User: The target is NAD kinase (nadK) from Syntrophomonas wolfei subsp. wolfei.

Target sequence: MKIILVNNRFKENTEKKAQEIAGQLSALNVEVIIDNGLDEPYAGTVDFIMVLGGDGTMLRAARRYGQRAIPVLGVNMGTVGFLSNIEINELAEYLPLILREEYSLEARMMLEVAVFQQQSLLTRVFCLNELLLRSNSPRMLSFALEISGQKLEPYRGDGLIVSTTTGSTAYSLSAGGPIADPQLDAFIVTPVASHIINKRPLVVSPEREISLHLLEEREAIIGIDGQIKMDFGAENRVLIKRAPHPLLMVNLKAKPFFTSIDRSLQRQ

Starting antibody Fv, numbered sequentially along each chain: VH: QVQLVESGGGVVQPGRSLRLSCTASGFTFSSYGVHWVRQAPGKGLEWVAAISYEGSNKYYAESVKGRFTISRDNSKNILFLQMDSLRLEDTAVYYCAKDRIYYAGSFYGMDVWGQGTLVTFSS VL: DIQMTQSPSSVSASVGDRVTITCRASQGIKSWLAWYQQKPGKAPKLLIYAASSLQSGVPSRFSGSGSGSDFTLTISSLQPEDFATYYCQQDNYFPLTFGGGTKVEHK

The two are predicted to dock like this:
């Protein structure tokens, strides 16, 4: 059995713990590949991915490995998020189940994002939460949104978020988008500081193709999962589709989504 | 340089057919939607038809629907307009025009035009 | 079909004049309106797209405004090269439709 162990090298506690867990797994004849973010993603065949850390580390793992149909387990290291399934102090309890493959999988939709410069593909990335288009200057953007080849009223404002349902509790929520059940497949299109009164968030079928381009020359940025940033200008376009494969999240411990939201909302 | 050149216009008899061509150069033809627009002598502009960049979506003015067929050959950088069952009211200069946005599912303005080809009828 | 009504049909003006041309759609077309300039014997030239966005290379004396059904092209100070016919076109609904044109001619 071969496992990728994903951690964040900038958090000292996660690096030490990753080495400890790798040692425990090796003692059980499990081959361990550590991905701390410094090297290229491991390209070989693996059976399982264990993510040590919070939602940010899970987002990186999803971008690196989510299209490979490998089970991914989120292990919380202190700060509770939406993407972890078990706590680090519970890992020893659940490890036998992991090794016997006695767990269920929950599919989470991902975005496929293609960015063009003129007619050339500049990059293609996959993301779990959202694409953000935003202004990179004091001036607002004017941009066009197409959904399945149909253009909407031009947008004017600070930007736009195209989110998965998993991403509905991230930046989309802060921008006024709805909380969505992560078991649903959908795009959530949320304006950022729109100057157009009737620009509401949209919930869109995952079968749709979404595209964006600027209507006027402006300094803008595309953000992916809040972790990748690239310049965006009048010569660029973005095409967004549902990714070919969902992230396969491991479910060892029941974590009721709606109960978690209630507690978060009540502490406000 | 970006250029569109129409051809195939001429004098025809009513009820006959004619095929117009538009040859593109200086840009990636297969990335852009393209249009046919006509203008009768001394009259205004009339949009006739458009075709998506990959050729899968075709749109027509009501006055030509069922009689005209727009098509494209992306390998040869040529736009076509097949005009069947021609009528006297089809007398016009026919322009081809490039849409401004690449890989678009819609149309955003015609930024480059050809010089047109004239279609008229013999008496 | 969306009817595009331009007014006036012609304008007699002098160099330096402010010229205003209006375009009304028979139903709402959002801000998806373009303005074209055409000189005799020449192909049209795109001036404005998306109601108010200026095409590259077009002088800043041209401006567009409006949304919904009512749109305006303004030439702030007419120049000799601006004597031409101007067309609006909606590109929100198929079929795409032009206005009837406005001829700007020397007084």
């Amino acid at each position: 059995m071969k496992i990728i162990l994903v951690n964040n090298r900038f958090k000292e506690n996660t690096e030490k713990k990753a080495q400890e867990i790798a040692g425990q797994l090796s003692a059980l004849n499990v081959e361990v590949i550590i991905d701390n973010g410094l090297d290229e993603p491991y390209a070989g065949t693996v059976d399982f991915i264990m993510v040590l850390g919070g939602d940010g580390t899970m987002l990186r793992a999803a971008r690196r490995y989510g299209q490979r149909a490998i089970p991914v387990l989120g292990v919380n290291m202190g700060t509770v998020g939406f993407l972890s399934n078990i706590e680090i102090n519970e890992l020893a309890e659940y490890l036998p189940l992991i090794l016997r493959e006695e767990y269920s999988l929950e599919a989470r939709m991902m975005l496929e994002v293609a960015v063009f410069q003129q007619q050339s593909l500049l990059t293609r990335v996959f993301c779990l939460n959202e694409l953000l288009l935003r202004s990179n200057s004091p001036r607002m953007l004017s941009f066009a949104l197409e959904i399945s080849g149909q253009k909407l009223e031009p947008y004017r404002g600070d930007g736009l978020i195209v989110s998965t349902t998993t991403g509905s509790t991230a930046y989309s929520l802060s921008a006024g988008g709805p909380i969505a059940d992560p078991q649903l497949d959908a795009f959530i299109v949320t304006p950022v500081a729109s100057h157009i009164i009737n620009k509401r968030p949209l919930v869109v079928s995952p079968e749709r193709e979404i595209s964006l381009h600027l209507l006027e020359e402006r300094e803008a940025i595309i953000g992916i999962d809040g972790q990748i940033k690239m310049d965006f200008g009048a010569e660029n376009r973005v095409l967004i589709k549902r990714a070919p494969h969902p992230l396969l999240m491991v479910n060892l411990k029941a974590k009721p989504f709606f109960t978690s939201i209630d507690r978060s909302l009540q502490r406000q | 340089q970006v250029q569109l050149v129409e051809s195939g216009g001429g004098v025809v008899q009513p009820g006959r057919s004619l095929r117009l061509s538009c040859t593109a150069s200086g840009f990636t033809f297969s990335s852009y939607g393209v249009h046919w627009v006509r203008q009768a002598p001394g009259k205004g502009l009339e949009w006739v038809a458009a075709i998506s960049y990959e050729g899968s979506n075709k749109y027509y003015a009501e006055s030509v629907k069922g009689r005209f067929t727009i098509s494209r050959d992306n390998s040869k950088n040529i736009l076509f307009l097949q005009m069947d069952s021609l009528r006297l009211e089809d007398t016009a200069v026919y322009y081809c025009a490039k849409d401004r946005i690449y890989y678009a599912g819609s149309f955003y303005g015609m930024d480059v035009w050809g010089q047109g080809t004239l279609v008229t009828f013999s008496s | 079909d969306i009817q595009m009504t331009q007014s006036p049909s012609s304008v007699s003006a002098s160099v330096g004049d402010r010229v205003t041309i209006t375009c009304r759609a028979s139903q709402g077309i959002k801000s998806w309106l373009a303005w074209y300039q055409q000189k005799p014997g020449k192909a049209p030239k795109l001036l404005i797209y998306a109601a108010s966005s200026l095409q590259s290379g077009v002088p800043s004396r041209f401006s567009g405004s409006g949304s919904g059904s009512d749109f305006t092209l303004t030439i702030s100070s007419l120049q000799p090269e601006d004597f031409a016919t101007y067309y609006c076109q909606q590109d929100n609904y198929f079929p795409l439709t032009f206005g009837g044109g406005t001829k700007v001619e020397h007084k």

Expert: All structures and binding changes here are computational predictions, not measurements.

User: What does VH p.Ala104Tyr do?

Expert: VH Ala104 only grazes target Glu146 and Arg237. With tyrosine, predicted affinity is probably lower, so the starting design remains the running best. The ring merely brushes Glu146, and although contacts form elsewhere, VH Tyr32 loses target Gln119 and VH Ile101 loses target Arg237. The added bulk may shift the loop.

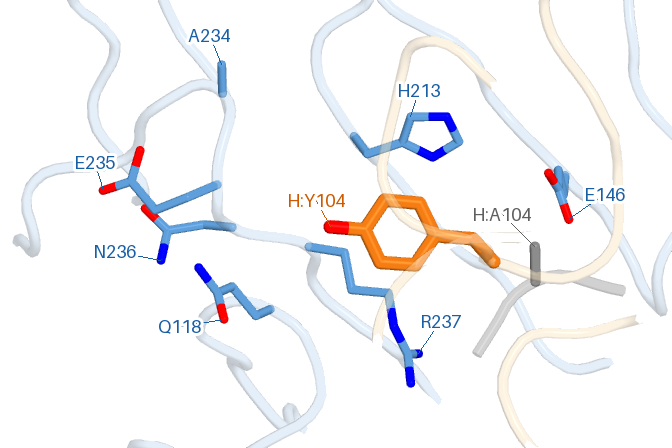
VH p.Ala104Tyr near target Glu146 and Arg237, with the old side chain gray, the new one orange and target residues blue. The close-ups each come from a single predicted structure, whose polar contacts are dashed; a bond that most other predictions lack is treated as absent in the text.

User: What about VH p.Ala104Gly + VH p.Gly105Lys?

Expert: Next to that alanine, VH Gly105 hydrogen-bonds to target Glu146 through its backbone. Predicted affinity falls, and neither change is kept. VH Lys105 retains the bond and adds a salt bridge to target Glu209, but VH Tyr102 slips off target Gln119. Glycine at 104 may loosen the loop enough to outweigh the new charge pair.

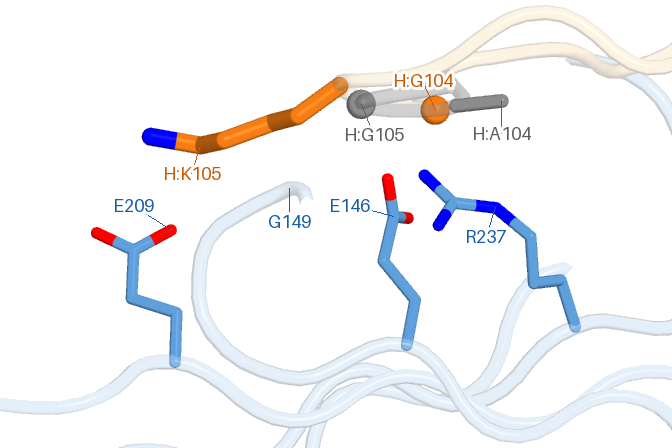
VH p.Ala104Gly + VH p.Gly105Lys, with target Glu146, Glu209 and Arg237.

User: And VH p.Ser52Tyr + VH p.Ala104Ser + VH p.Gly105Lys + VL p.Phe94Arg?

Expert: This alters the same pair beside target Glu146, plus VH Ser52 and VL Phe94, which have no stable target contact. Predicted affinity rises, making this the running best. VH Ser104 hydrogen-bonds to Glu146 as VH Ser106 loses its backbone bond there, and VH Lys105 again pairs with target Glu209. VL Arg94 grazes target Gly149, while VH Tyr52 finds no partner. A small hydroxyl plausibly suits the Glu146 carboxylate, though no change is isolated.

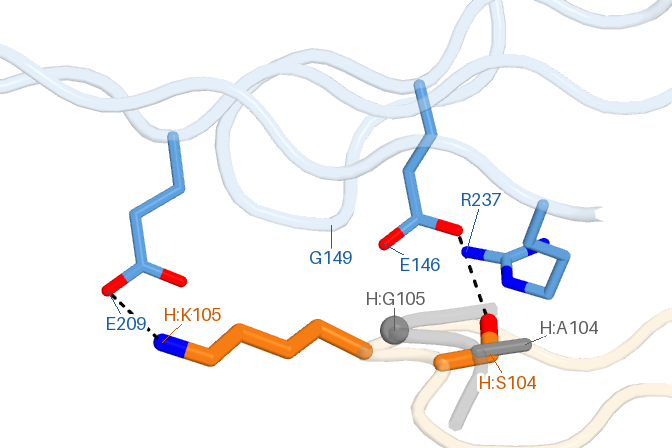
VH p.Ala104Ser + VH p.Gly105Lys, with target Glu146, Gly149 and Glu209.

User: How does VH p.Tyr52Ser + VH p.Tyr103His fare?

Expert: VH Tyr52 has no lasting contact, whereas VH Tyr103 rests against target Phe116 and Gln119 and hydrogen-bonds to the latter's backbone. Predicted affinity is slightly higher, and both changes carry forward. VH His103 keeps the packing and trades that bond for one from its own backbone to target Arg237. A smaller ring seems sufficient here.

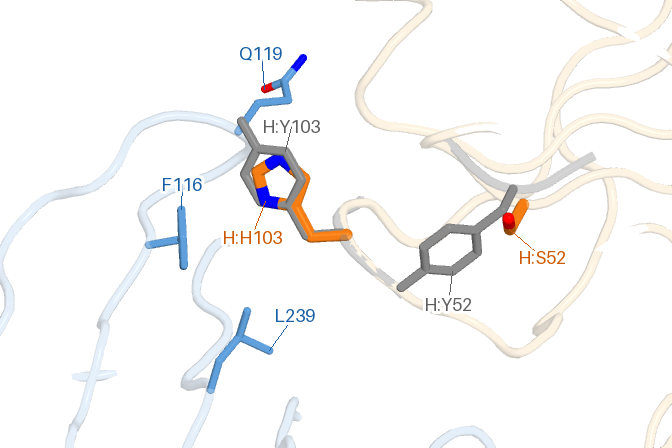
VH p.Tyr52Ser + VH p.Tyr103His, with target Phe116, Gln119 and Leu239.

User: What happens with VH p.Gly33Tyr + VH p.His103Tyr?

Expert: VH Gly33 does not engage the target, while VH His103 touches target Phe116, Gln119 and Arg237. Predicted affinity falls sharply, so the running best stands. VH Tyr103 now reaches only Gln119, VH Tyr33 gains no contact, and both chains lose contacts elsewhere. Since the previous running best carries Tyr103, the likelier cause is bulk at 33 displacing neighboring loops.

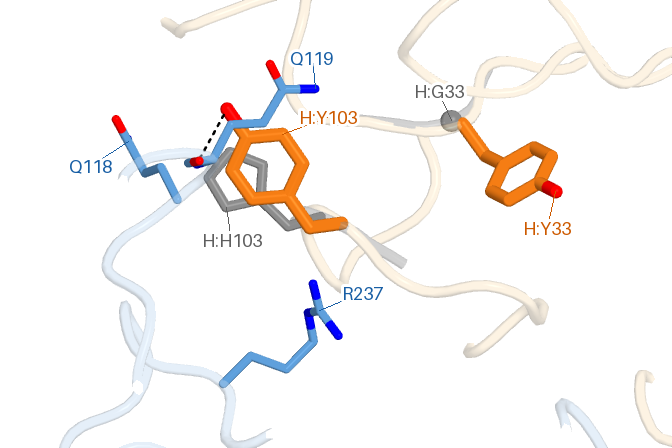
VH p.Gly33Tyr + VH p.His103Tyr, the old binder overlaid on the new pose, with target Gln118, Gln119 and Arg237.

User: And VH p.His103Ile + VH p.Ser106Ala + VL p.Ser53His?

Expert: VH His103 sits as before, VH Ser106 lies against target Gly149 and Lys151, and VL Ser53 bonds to the backbone of target Leu215. Predicted affinity is about the same, and nothing is kept. VL His53 hydrogen-bonds to target Ser142 and Glu216, but VH Ile103 gives up target Gln119 and VH Ala106 gives up Gly149. Gains and losses may cancel.

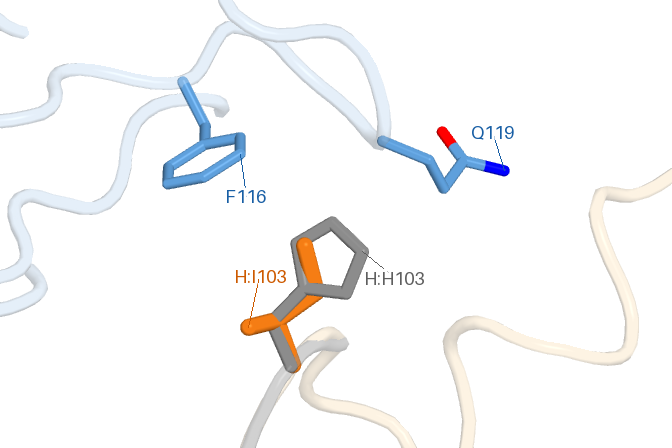
VH p.His103Ile, with target Phe116 and Gln119.

User: What about VH p.Ser56Asp + VH p.His103Tyr + VL p.Ser53Arg?

Expert: VH Ser56 has no steady partner, VH His103 covers target Phe116 and Gln119, and VL Ser53 bonds to target Leu215. Predicted affinity rises slightly, giving a new running best. VH Tyr103 regains its bond to the Gln119 backbone, while VH Asp56 stays unengaged. VL Arg53 hydrogen-bonds to target Ser142 and forms a salt bridge with target Glu216, though repulsion from nearby target Arg156 may limit the benefit.

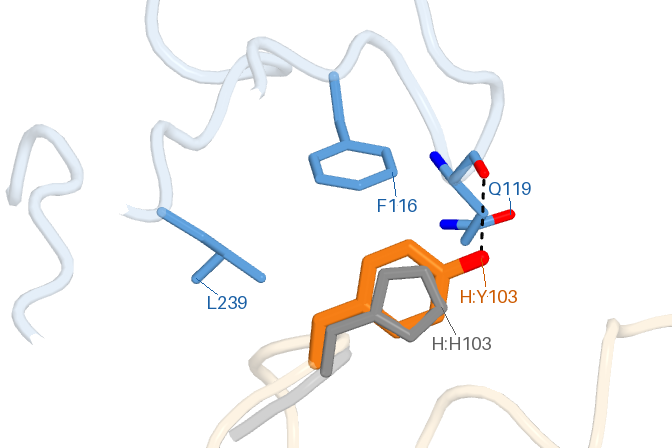
VH p.His103Tyr, with target Phe116, Gln119 and Leu239.

User: What does VH p.Asp56Ser + VH p.Tyr103Trp + VL p.Arg53Ser do?

Expert: It replaces the unengaged aspartate, the tyrosine on target Phe116 and Gln119, and the arginine paired with target Glu216. Predicted affinity is far lower, and the variant is dropped. VH Trp103 covers the same residues and VL Ser53 returns to target Leu215, but VH Ile101, Tyr102 and Lys105 each lose a contact. The larger ring may distort the loop.

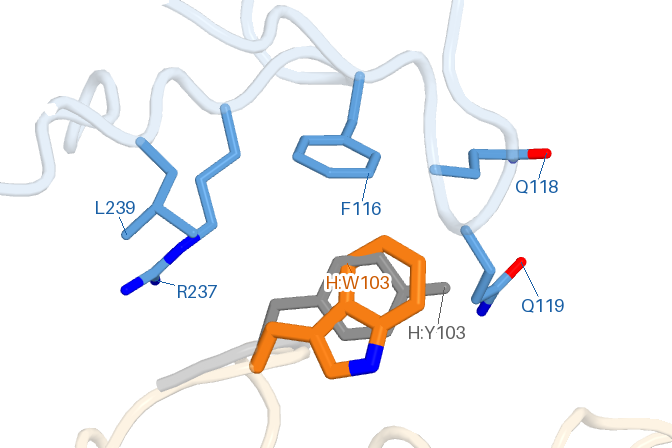
VH p.Tyr103Trp, with target Phe116, Gln119 and Arg237.

User: And VH p.Asp56Ser + VH p.Tyr103Phe + VL p.Arg53Ser?

Expert: The starting contacts are the same, including the bond from VH Tyr103 to target Gln119. Predicted affinity falls slightly, leaving the running best in place. VH Phe103 preserves the packing without that bond, and the VL salt bridge is gone; either loss could matter. This variant differs from the previous one only at VH 103, which pins the much larger drop on tryptophan.

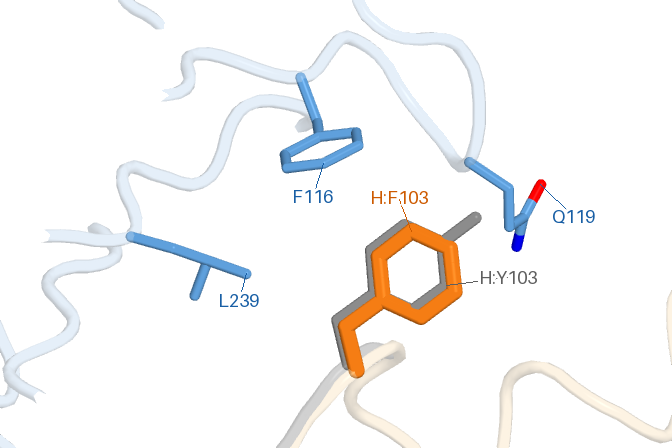
VH p.Tyr103Phe, with target Phe116, Gln119 and Leu239.

User: How does VH p.Ser106Ala + VL p.Arg53Phe fare?

Expert: VH Ser106 touches target Glu146, Gly149 and Lys151, and VL Arg53 bonds to target Ser142 and Glu216. Predicted affinity is slightly higher, so both changes are kept. VH Ala106 still meets Glu146 and Lys151. VL Phe53 lies across target Ser142, Leu215 and Glu216, and VL Tyr49 settles against Leu215 too. Nonpolar packing without repulsion from target Arg156 may repay the lost salt bridge.

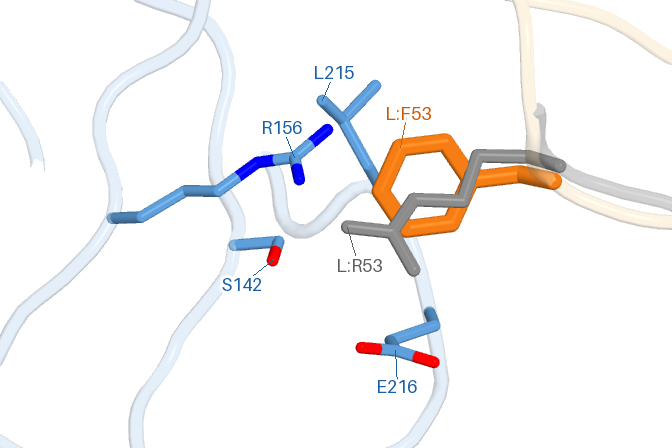
VL p.Arg53Phe, with target Ser142, Arg156, Leu215 and Glu216.

User: What about VH p.Tyr32Phe + VH p.Asp56Ser?

Expert: VH Tyr32 leans on and hydrogen-bonds to target Gln119, while VH Asp56 has no partner. Predicted affinity hardly moves, and the running best stays. VH Phe32 keeps the packing without the bond, and a few backbone bonds shift elsewhere. The hydroxyl appears dispensable.

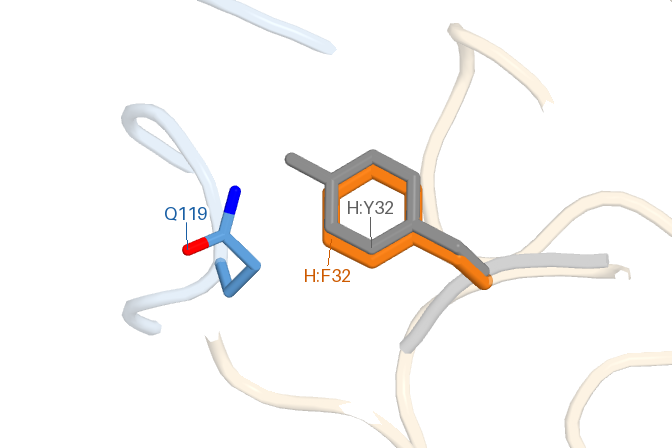
VH p.Tyr32Phe, with target Gln119.

User: And VH p.Asp56Ser + VL p.Phe53His + VL p.Gln55His?

Expert: Of these, only VL Phe53 steadily touches the target, at Ser142, Leu215 and Glu216. Predicted affinity is essentially unchanged, so nothing carries forward. VL His53 packs against Leu215 and Glu216 and hydrogen-bonds to Ser142 and the Leu215 backbone; the other new residues stay unengaged. Either ring seems to suit this patch.

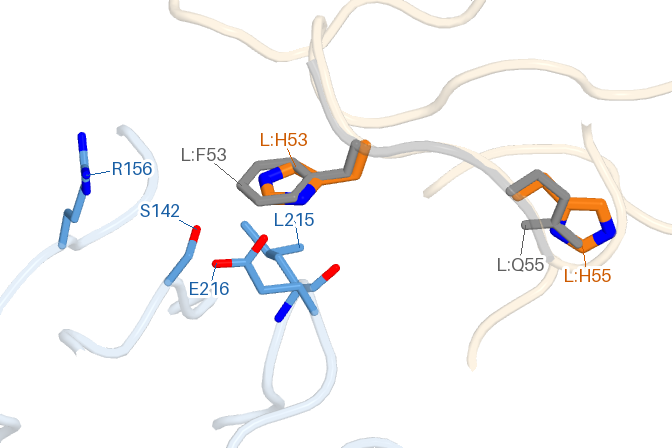
VL p.Phe53His + VL p.Gln55His, with target Ser142, Leu215 and Glu216.

User: What happens with VH p.Asp56Ser + VH p.Lys98Arg + VL p.Phe53Ser?

Expert: Neither VH residue has a stable target contact, and VL Phe53 covers the patch around target Leu215. Predicted affinity stays about level, and the running best holds. VL Ser53 bonds to the Leu215 backbone, VL Tyr49 loses its packing there, and VL Trp32 gains packing against target Leu152. A ring at VL 53 therefore looks optional.

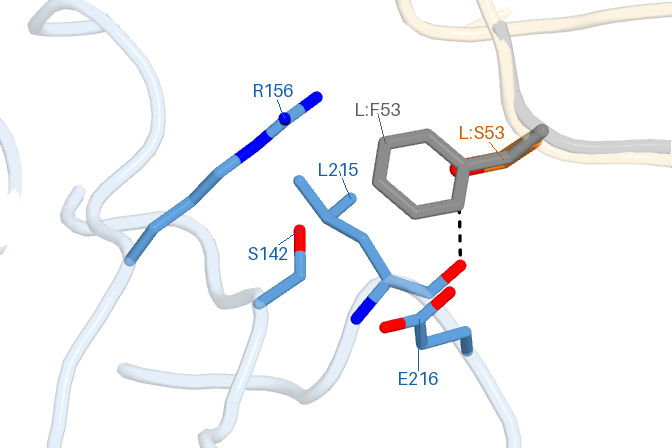
VL p.Phe53Ser, with target Ser142, Leu215 and Glu216.

User: What does VH p.Asp56Ser + VH p.Ser104Asp + VL p.Phe53Lys do?

Expert: VH Asp56 is unengaged, VH Ser104 hydrogen-bonds to target Glu146, and VL Phe53 rests on target Leu215. Predicted affinity falls steeply, and the changes are discarded. No reliable pose emerges, so contacts cannot explain the drop. Repulsion between VH Asp104 and Glu146 is a reasonable guess, since another positive residue, arginine, is tolerated at VL 53.

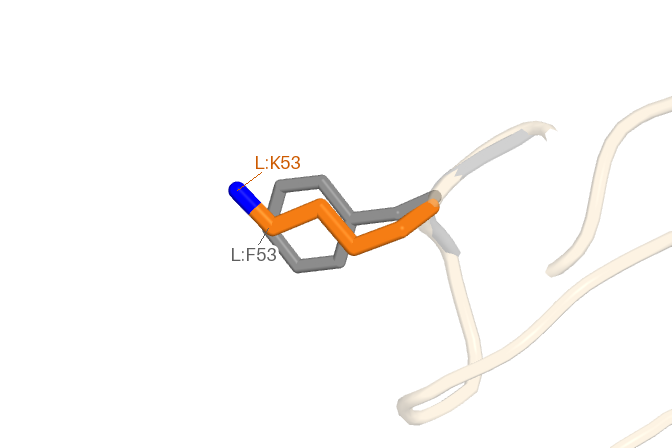
VL p.Phe53Lys, the old binder overlaid on the new pose, with no target residues drawn.

User: And VH p.Lys105His + VL p.Ala34Asn + VL p.Tyr93Asn?

Expert: In the running best, VH Lys105 has only its backbone bond to target Glu146, and neither VL residue has a steady partner. Predicted affinity rises slightly, and all three changes are kept. VH His105 retains the bond, and neither asparagine engages the target. VH Tyr103 gains a backbone bond to target Arg237, while VL Lys30 and Ala50 each lose a contact. These shifts do not clearly explain the gain.

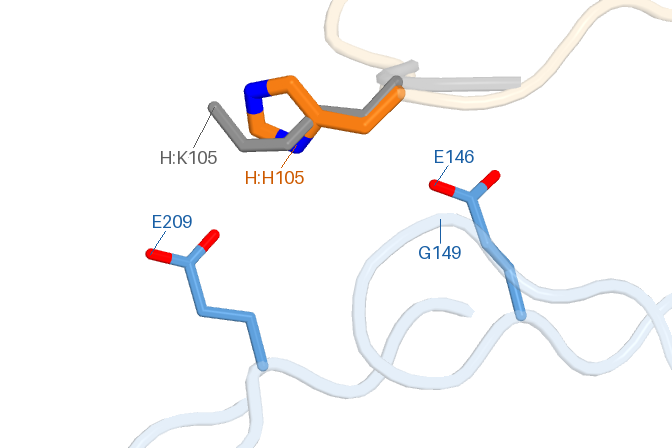
VH p.Lys105His, with target Glu146, Gly149 and Glu209.

User: Which design is best overall?

Expert: That last variant, whose predicted affinity is far higher than the starting design's. It carries VH p.Ser56Asp + VH p.Ala104Ser + VH p.Gly105His + VH p.Ser106Ala + VL p.Ala34Asn + VL p.Ser53Phe + VL p.Tyr93Asn + VL p.Phe94Arg.

Final sequence: VH: QVQLVESGGGVVQPGRSLRLSCTASGFTFSSYGVHWVRQAPGKGLEWVAAISYEGDNKYYAESVKGRFTISRDNSKNILFLQMDSLRLEDTAVYYCAKDRIYYSHAFYGMDVWGQGTLVTFSS VL: DIQMTQSPSSVSASVGDRVTITCRASQGIKSWLNWYQQKPGKAPKLLIYAASFLQSGVPSRFSGSGSGSDFTLTISSLQPEDFATYYCQQDNNRPLTFGGGTKVEHK

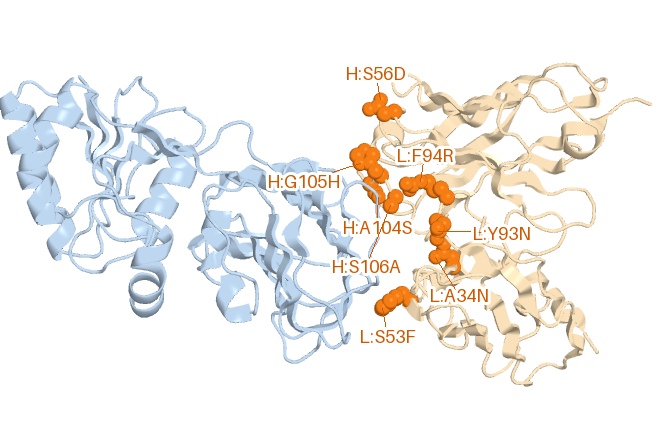
The final complex, with the target pale blue, the binder pale orange and side chains that differ from the start as orange spheres.

User: What does this target want from a binder?

Expert: The predictions favor an aromatic CDR-H3 loop, with VH Tyr102 and Tyr103 against target Phe116, Gln119 and Arg237, and VH Tyr108 bonding to target Glu146. VL Ser31, Trp32 and Asp91 hold the target stretch from Lys151 to Pro154, with the aspartate countering the lysine's charge. Of these binder positions, only VH 103 is varied, so the case for the others rests on modelled contacts alone.

At VH 103, the predictions favor a single ring such as tyrosine or histidine. Beside target Glu146, they favor a small, neutral hydrogen-bond donor at VH 104, a backbone bond from VH 105 and a small residue at VH 106. VL 53 is permissive, accepting phenylalanine, histidine, arginine or serine. The clearest thing to avoid is tryptophan at VH 103. Tyrosine at VH 33 and glycine, tyrosine or aspartate at VH 104 also look unfavorable, though that evidence is uncertain or comes from combined changes.